# Redesigning a minibinder against an Erwinia pilus chaperone

The target is a fimbria/pilus periplasmic chaperone from Erwinia aphidicola. The binding site runs across several strands and their adjoining loops, mixing leucines and prolines with basic side chains.

Target sequence: MKHALRITLSSAIVAMLAAPLPARAALALQQTRVIFNGDGTSASLLVNNQNSTAPYLAQGWIEDEAGKKVRRPLLVLPPLQRIEPGASSQVKILALPDVNLLRQDRETLFYLNLREIPPRNGRPNTFNIALQNRIKLFYRPAALKAPLGELASPWLSQLTLEKRGDGWRIS

Starting binder, 70 residues: DEEEAMKIIRKFFEKEGFPFVDEDDGDDDDDDEEERELMEELMEDFYLTYEELKKNNPNLSLDEFLNLFL

Co-folded model of the target and the binder:
Amino acid sequence: MKHALRITLSSAIVAMLAAPLPARAALALQQTRVIFNGDGTSASLLVNNQNSTAPYLAQGWIEDEAGKKVRRPLLVLPPLQRIEPGASSQVKILALPDVNLLRQDRETLFYLNLREIPPRNGRPNTFNIALQNRIKLFYRPAALKAPLGELASPWLSQLTLEKRGDGWRIS
Amino acid sequence: DEEEAMKIIRKFFEKEGFPFVDEDDGDDDDDDEEERELMEELMEDFYLTYEELKKNNPNLSLDEFLNLFL
């Protein structure tokens, strides 16, 4: 007559919980904010595609302080671009003449947005909701520019749309 | 006119191989509609950016504008 099998539940649950890793953005900005110096007509930022195998689209736009999308007095060029795997590209901000209507005795706050758009691969719909970076963009009038020995971004280039010969250039 | 401009921009997107332009998809479902809406938004961004630049550059053609980004 019987041994009652004592079921000691050794719940050594080696639950290897493969916690899902957080999604990592493919497009990386080198800056967490942008200062647009009003003594020039342009500013630029570098964007890097950190994905080593897939191209990504970068969509850029600017919002005013109230969060409304605007195309003046600052404008993003190009509005959309393809960035190859592992490559870097520039996002440029052009000042239109309307910047002269901004207050010249203070900085004006905008937001720069960069949405990454992944390649179509026939997979599920979640990639239609792309990751978006939103960083502060300050327009700094020339009267508020820091003294000459305190340059914050020596690599900033001026951008101007000019007719040159039989073509157009952004410079 | 906007309709003609959008045709030109669409051809530019197809030529550059932007990944969301799909010419051979026979399946119509909710994912395809969202991608078409996104592509229309992106093309409209190009058009409106061109129109903004043209205000101070009246001789800038759409083809010249698109070629700036090649």
């Amino acid at each position: 007559m019987k041994h009652a099998l004592r079921i000691t539940l050794s719940s050594a649950i080696v639950a290897m919980l493969a916690a899902p890793l957080p999604a990592r953005a493919a497009l990386a900005l080198q800056q967490t904010r942008v200062i647009f110096n009003g003594d020039g007509t342009s500013a630029s930022l570098l964007v890097n595609n950190q994905n080593s195998t897939a191209p990504y689209l970068a969509q850029g736009w600017i919002e005013d302080e109230a969060g409304k999308k605007v195309r003046r007095p600052l404008l993003v060029l190009p509005p959309l671009q393809r960035i190859e795997p592992g490559a870097s590209s520039q996002v440029k901000i052009l000042a239109l003449p309307d910047v002269n209507l901004l207050r010249q005795d203070r900085e004006t706050l905008f937001y720069l947005n960069l949405r990454e758009i992944p390649p179509r691969n026939g997979r599920p719909n979640t990639f239609n909701i792309a990751l978006q970076n939103r960083i502060k963009l300050f327009y700094r009038p020339a009267a508020l520019k820091a003294p000459l020995g305190e340059l914050a971004s020596p690599w900033l280039s001026q951008l101007t749309l000019e007719k040159r010969g039989d073509g157009w250039r952004i410079s | 006119d906007e309709e003609e401009a959008m045709k030109i921009i669409r051809k530019f997107f197809e030529k550059e191989g932007f990944p969301f332009v799909d010419e051979d998809d026979g399946d119509d479902d909710d994912d395809d509609e969202e991608e078409r809406e996104l592509m229309e938004e992106l093309m409209e961004d190009f058009y409106l950016t061109y129109e903004e630049l043209k205000k101070n550059n009246p001789n800038l053609s759409l083809d010249e504008f698109l070629n700036l980004f090649l």

All structures and binding effects here are computed estimates, and none has been tested at the bench. The binder has three helices, with a loop after the first that lies against the target. The starting design is the current lead until a variant outperforms it.

## The second helix and the tip of the first

Round 1 swaps T49M/E52N/L68M into the current lead, which is predicted to impair binding severely. No reliable pose emerges. In the starting binder, Thr49 rests on target Leu75 and Pro79, Glu52 forms a salt bridge with target Arg72, and Leu68 touches target Trp168. Crowding at position 49 or the missing charge could each be responsible.

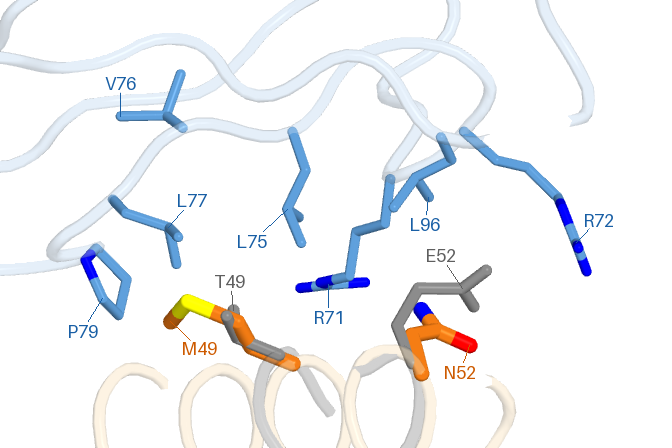
T49M and E52N laid onto the earlier pose near target Arg72, Leu75 and Pro79, with old side chains gray, new ones orange and target residues blue. In every panel, a dashed line is a polar contact in that particular model; some don't hold up in repeat predictions, and the text doesn't count them.

For the G17F/D31E variant of round 2, binding probably improves. Binder Gly17 offered only a backbone hydrogen bond to target Arg82, whereas Phe17 covers target Leu57, Leu80, Gln81 and Arg82. Binder Phe18 gives up the leucines and takes over the hydrogen bond, while the longer Glu31 reaches target Asn125. Added packing is a plausible cause, though either substitution may contribute. Both enter the current lead.

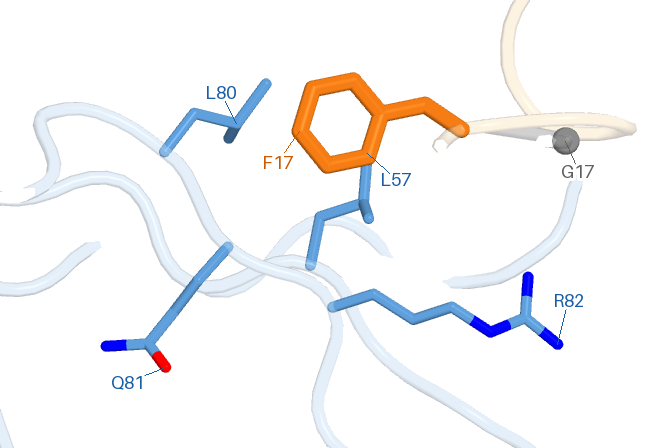
G17F beside target Leu57, Leu80, Gln81 and Arg82.

Round 3 tries F17W/E35L/E52N, which, per the model, sharply lowers affinity. Again there is no dependable pose to inspect. The variant enlarges the binder's ring at position 17 and removes the acids that paired with target Arg120 and Arg72. E52N also appeared in round 1, making it a suspect.

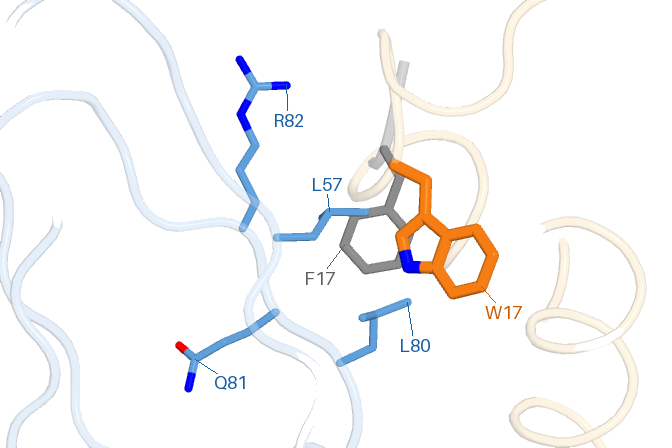
F17W with target Leu57, Leu80, Gln81 and Arg82.

Introduced in round 4, F17L/E23Q/E52P is a major setback for predicted binding. Binder Leu17 only grazes the patch that the ring covered, and position 23 makes no lasting contact either way. Binder Pro52 cannot pair with target Arg72, and a proline may also distort the helix.

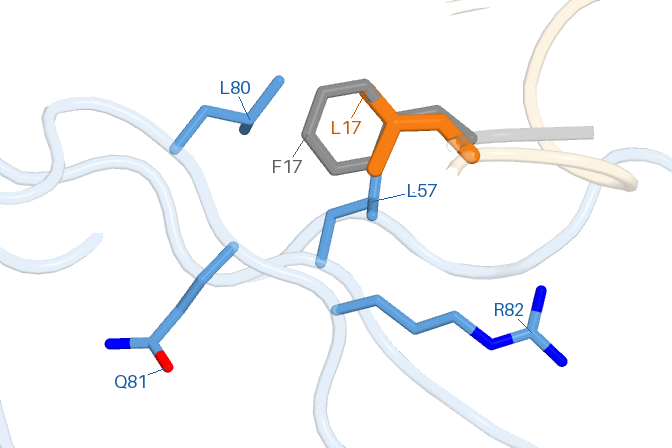
F17L near target Leu57, Leu80 and Arg82.

## The leucine and proline surface

Introducing F17E/F69M in round 5 is expected to leave binding about the same, so the current lead stays. Binder Met69 sits on target Leu77 and Pro78 just as the phenylalanine did. Binder Glu17 merely brushes target Arg82, but Phe18 returns to the target's Leu57 and Leu80, and the backbone of binder Glu16 now bonds to that arginine. Neighbors can apparently compensate for losing the ring at 17.

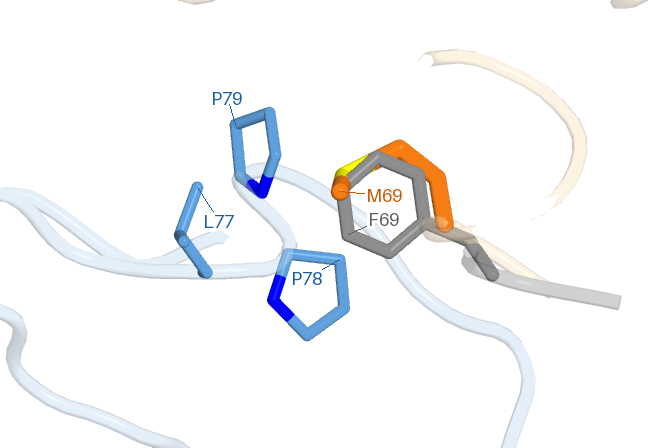
F69M against target Leu77, Pro78 and Pro79.

Swapped into the current lead in round 6, T49Q/N56E greatly weakens modeled binding. Binder Gln49 hydrogen-bonds to the backbone of target Leu80 but leaves target Leu75, and binder Glu56 loses the asparagine's contact with target Pro97. The pose shifts, breaking the bond from binder Phe18 to target Arg82. As with methionine earlier, a long side chain at 49 may fit poorly.

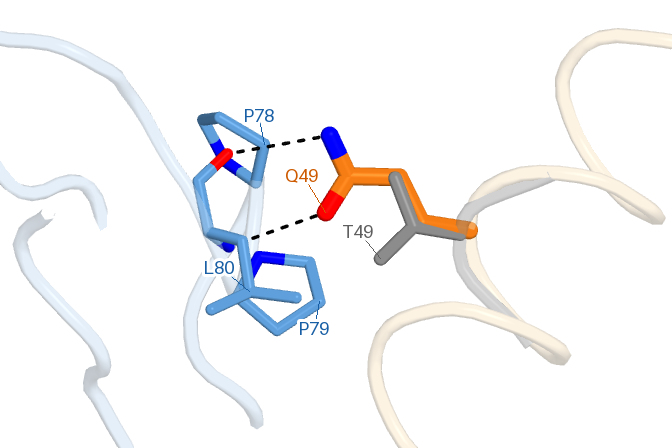
T49Q near target Pro78, Pro79 and Leu80, with the old binder laid onto the new pose.

For round 7's F46V/T49N variant, binding probably remains much as it was, and neither substitution is kept. Binder Asn49, close to threonine in size, holds on to target Leu75 and Pro79. Binder Val46 loses target Leu80 and scarcely reaches Pro79. New contacts may offset that, including a backbone hydrogen bond between binder Pro19 and target Arg120.

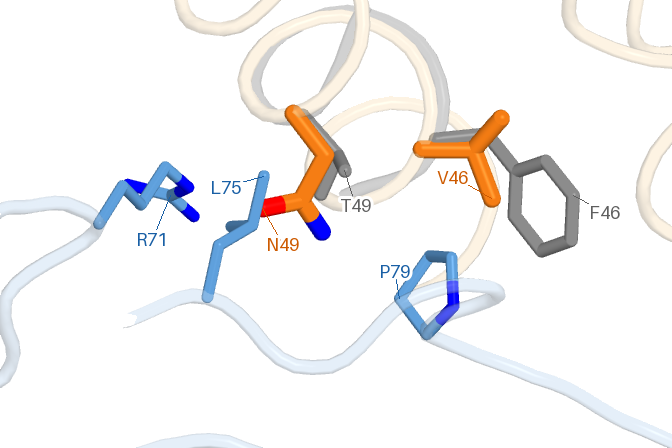
T49N and F46V near target Arg71, Leu75 and Pro79, with the old binder laid onto the new pose.

In round 8, the model suggests that F18L/E41F/F69Y lowers affinity. Binder Leu18 no longer holds the backbone bond to target Arg82, perhaps because the loop settles differently. Binder position 41 remains marginal as either acid or aromatic, and Tyr69 preserves the packing on target Leu77 and Pro78. The loop offers the clearest visible loss.

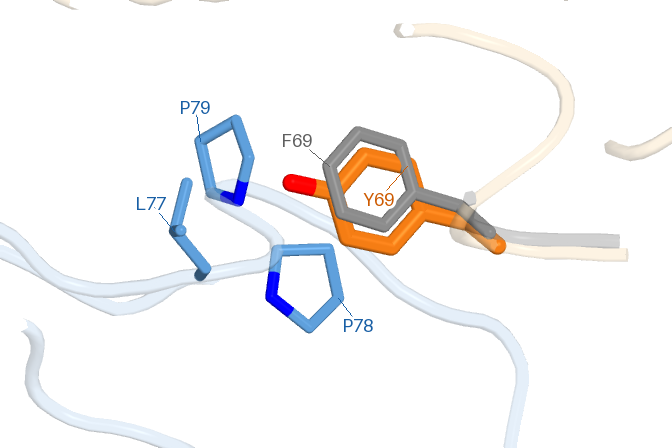
F69Y beside target Leu77, Pro78 and Pro79.

## The binder loop and the target's Arg120 region

Introduced in round 9, E23M/E34L is a neutral change for predicted binding, and the current lead is retained. Binder position 23 has no stable partner, and position 34 only skims target Phe127 before and after. Hydrophobic side chains presumably gain little where they cannot be buried.

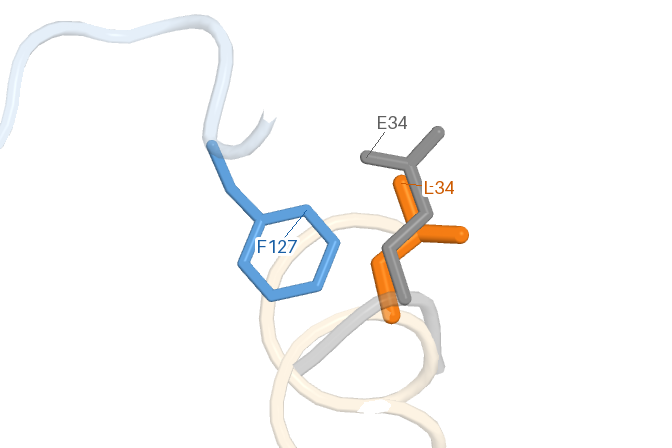
E34L near target Phe127.

Round 10 introduces P19G/E35R/N56E, which is expected to raise binding. Binder Pro19 made only glancing contacts, while the more flexible Gly19 forms a backbone-to-backbone hydrogen bond with target Arg120. Binder Arg35 gives up the glutamate's salt bridge to that arginine, but packs against it despite their like charges and bonds to the backbone of target Pro118.

Binder Glu56 now pairs with target Arg72 and keeps the contact with Pro97, though it lies near the target's acidic Asp98. The same substitution found no partner in round 6, so its contacts seem to depend on the pose. All three are carried forward, with their separate contributions unknown.

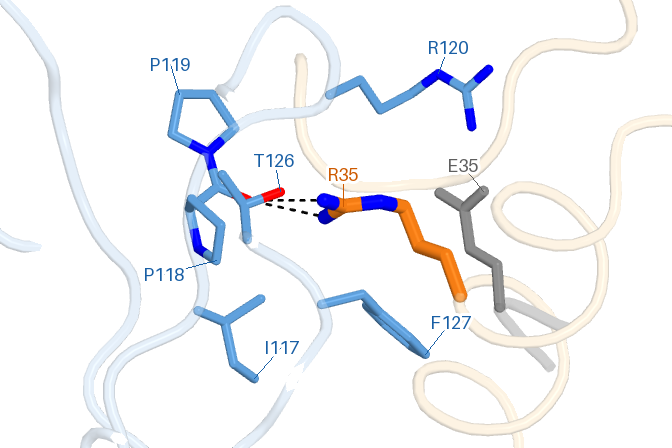
E35R among target Ile117, Pro118, Pro119, Arg120 and Phe127.

Swapped into the current lead in round 11, F20Y/E34D/L42Q impairs modeled binding. Binder Phe20 lay among target Pro55, Tyr56, Leu57, Ile117, Pro118 and Pro119, but Tyr20 makes no persistent contact, and the loop's backbone bonds to target Arg82 and Arg120 disappear. This largely nonpolar niche may have no place for a hydroxyl. Meanwhile, the shorter binder Asp34 loses target Phe127, and binder Gln42 trades packing on target Leu80 for contact with Ile117 and a hydrogen bond to Gln59.

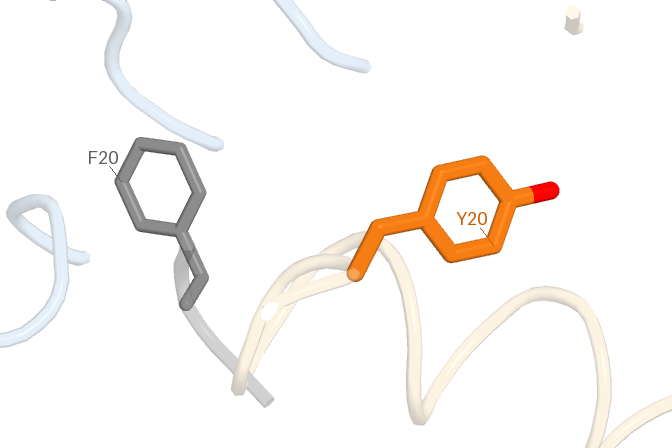
F20Y, with the old binder laid onto the new pose and no target residue close enough to draw.

For the V21W/D22P variant in round 12, binding probably strengthens. Binder Val21 hardly met the target, whereas the larger Trp21 reaches its Leu57. Binder Pro22 replaces the aspartate's salt bridge to target Arg120 with packing, and binder Arg35 adds a bond to the backbone of target Pro119. Extra nonpolar contact and a stiffer loop could both help. The pair joins the current lead.

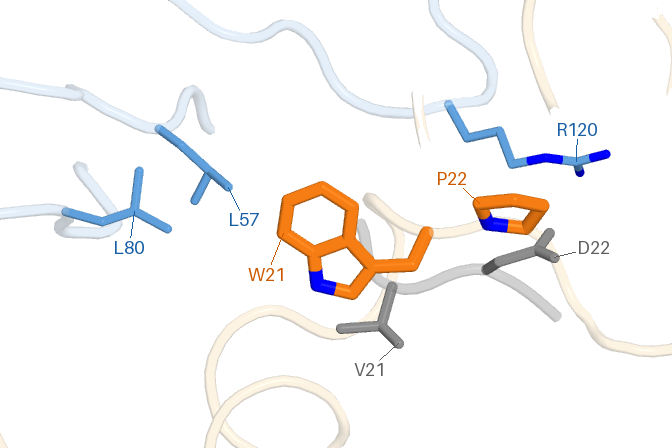
V21W and D22P beside target Leu57, Leu80 and Arg120.

## The aromatic contacts and the basic patches

Round 13 brings F17L/F46V/E52V, which the model expects to lower affinity. Binder Leu17 retains only target Leu57, Val46 again loses target Leu80, and Val52 touches target Arg71 without the salt bridge to Arg72. Binder Phe20 and Trp21 also lose some packing. Since F46V was tolerated in round 7, the other substitutions or the accumulated losses are likelier causes.

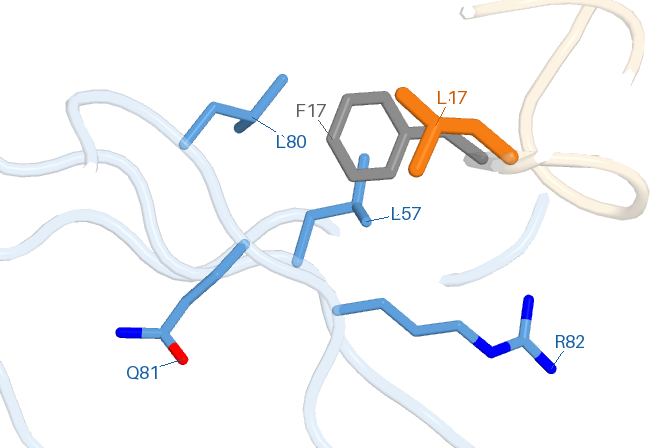
F17L with target Leu57, Leu80, Gln81 and Arg82.

Introduced in round 14, W21F/D45E is roughly neutral for computed binding and is not adopted. Binder Phe21 still rests on target Leu57, and binder Glu45 keeps the salt bridges to target Lys69 and Arg71. Chemical class appears to matter more than exact size at these positions.

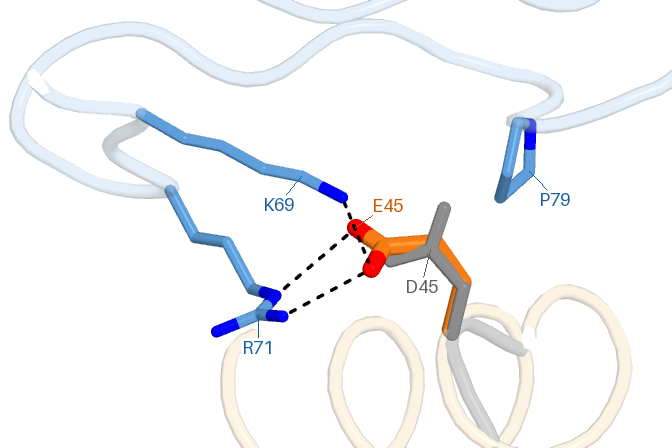
D45E near target Lys69, Arg71 and Pro79, with the old binder laid onto the new pose.

Introducing F20M/P22S/D32N in round 15 is predicted to lower binding. Binder Met20 keeps target Pro55 and Pro119 and makes a backbone bond to Arg120, but covers much less of the niche than the ring did. Against that arginine, binder Ser22 makes only faint contact, and Asn32 reduces a salt bridge to a hydrogen bond. The backbone bonds from binder Phe18 and Gly19 go too, suggesting a less well-seated loop.

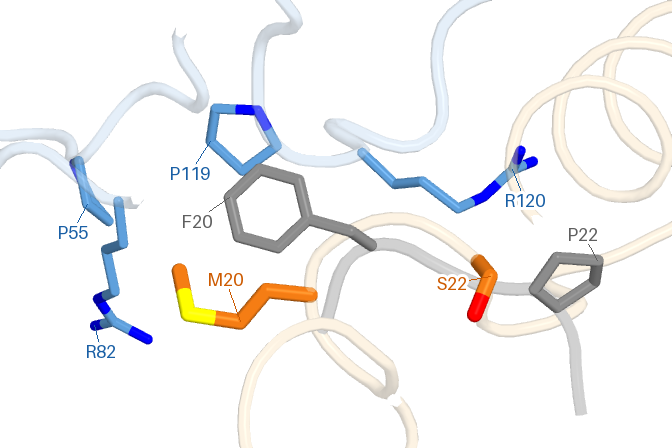
F20M and P22S near target Pro55, Arg82, Pro119 and Arg120, with the old binder laid onto the new pose.

## What the target asks of a binder

The best design is the one from round 12, carrying G17F/P19G/V21W/D22P/D31E/E35R/N56E. Its interface is modeled with confidence, and its predicted binding is far better than that of the starting binder.

Final sequence: DEEEAMKIIRKFFEKEFFGFWPEDDGDDDDEDEERRELMEELMEDFYLTYEELKKENPNLSLDEFLNLFL

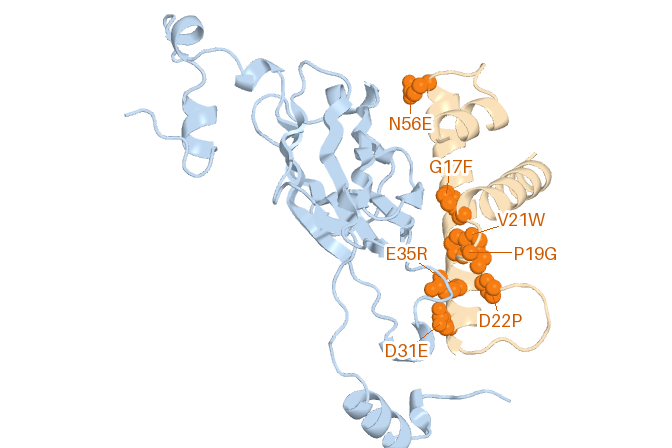
The final complex, with the target pale blue, the binder pale orange and side chains that differ from the start as orange spheres.

The predictions favor nonpolar cover over the target's Leu57, Leu80 and nearby prolines, supplied by binder Phe17, Phe20 and an aromatic at 21, although neighbors can stand in for Phe17. They also favor a loop, here with Phe18, Gly19 and Pro22, whose backbone can bond to target Arg82 and Arg120. Binder Arg35 suits the adjacent target backbone at Pro118 and Pro119.

Along the binder's second helix, the favored pattern is acids at 32, 45, 52 and 56 facing target Arg120, Lys69, Arg71 and Arg72, with a compact residue at 49. Binder Leu42, Phe46, Leu53 and either phenylalanine or methionine at 69 cover the target's stretch from Leu75 to Leu80.

The changes to avoid, on these predictions, are long side chains at binder position 49, loss of the acid at 52, and replacement of Phe18 or Phe20, while extra hydrophobicity at 23 and 34 seems to offer nothing. Every substitution was tested alongside others, so each of these preferences remains an inference.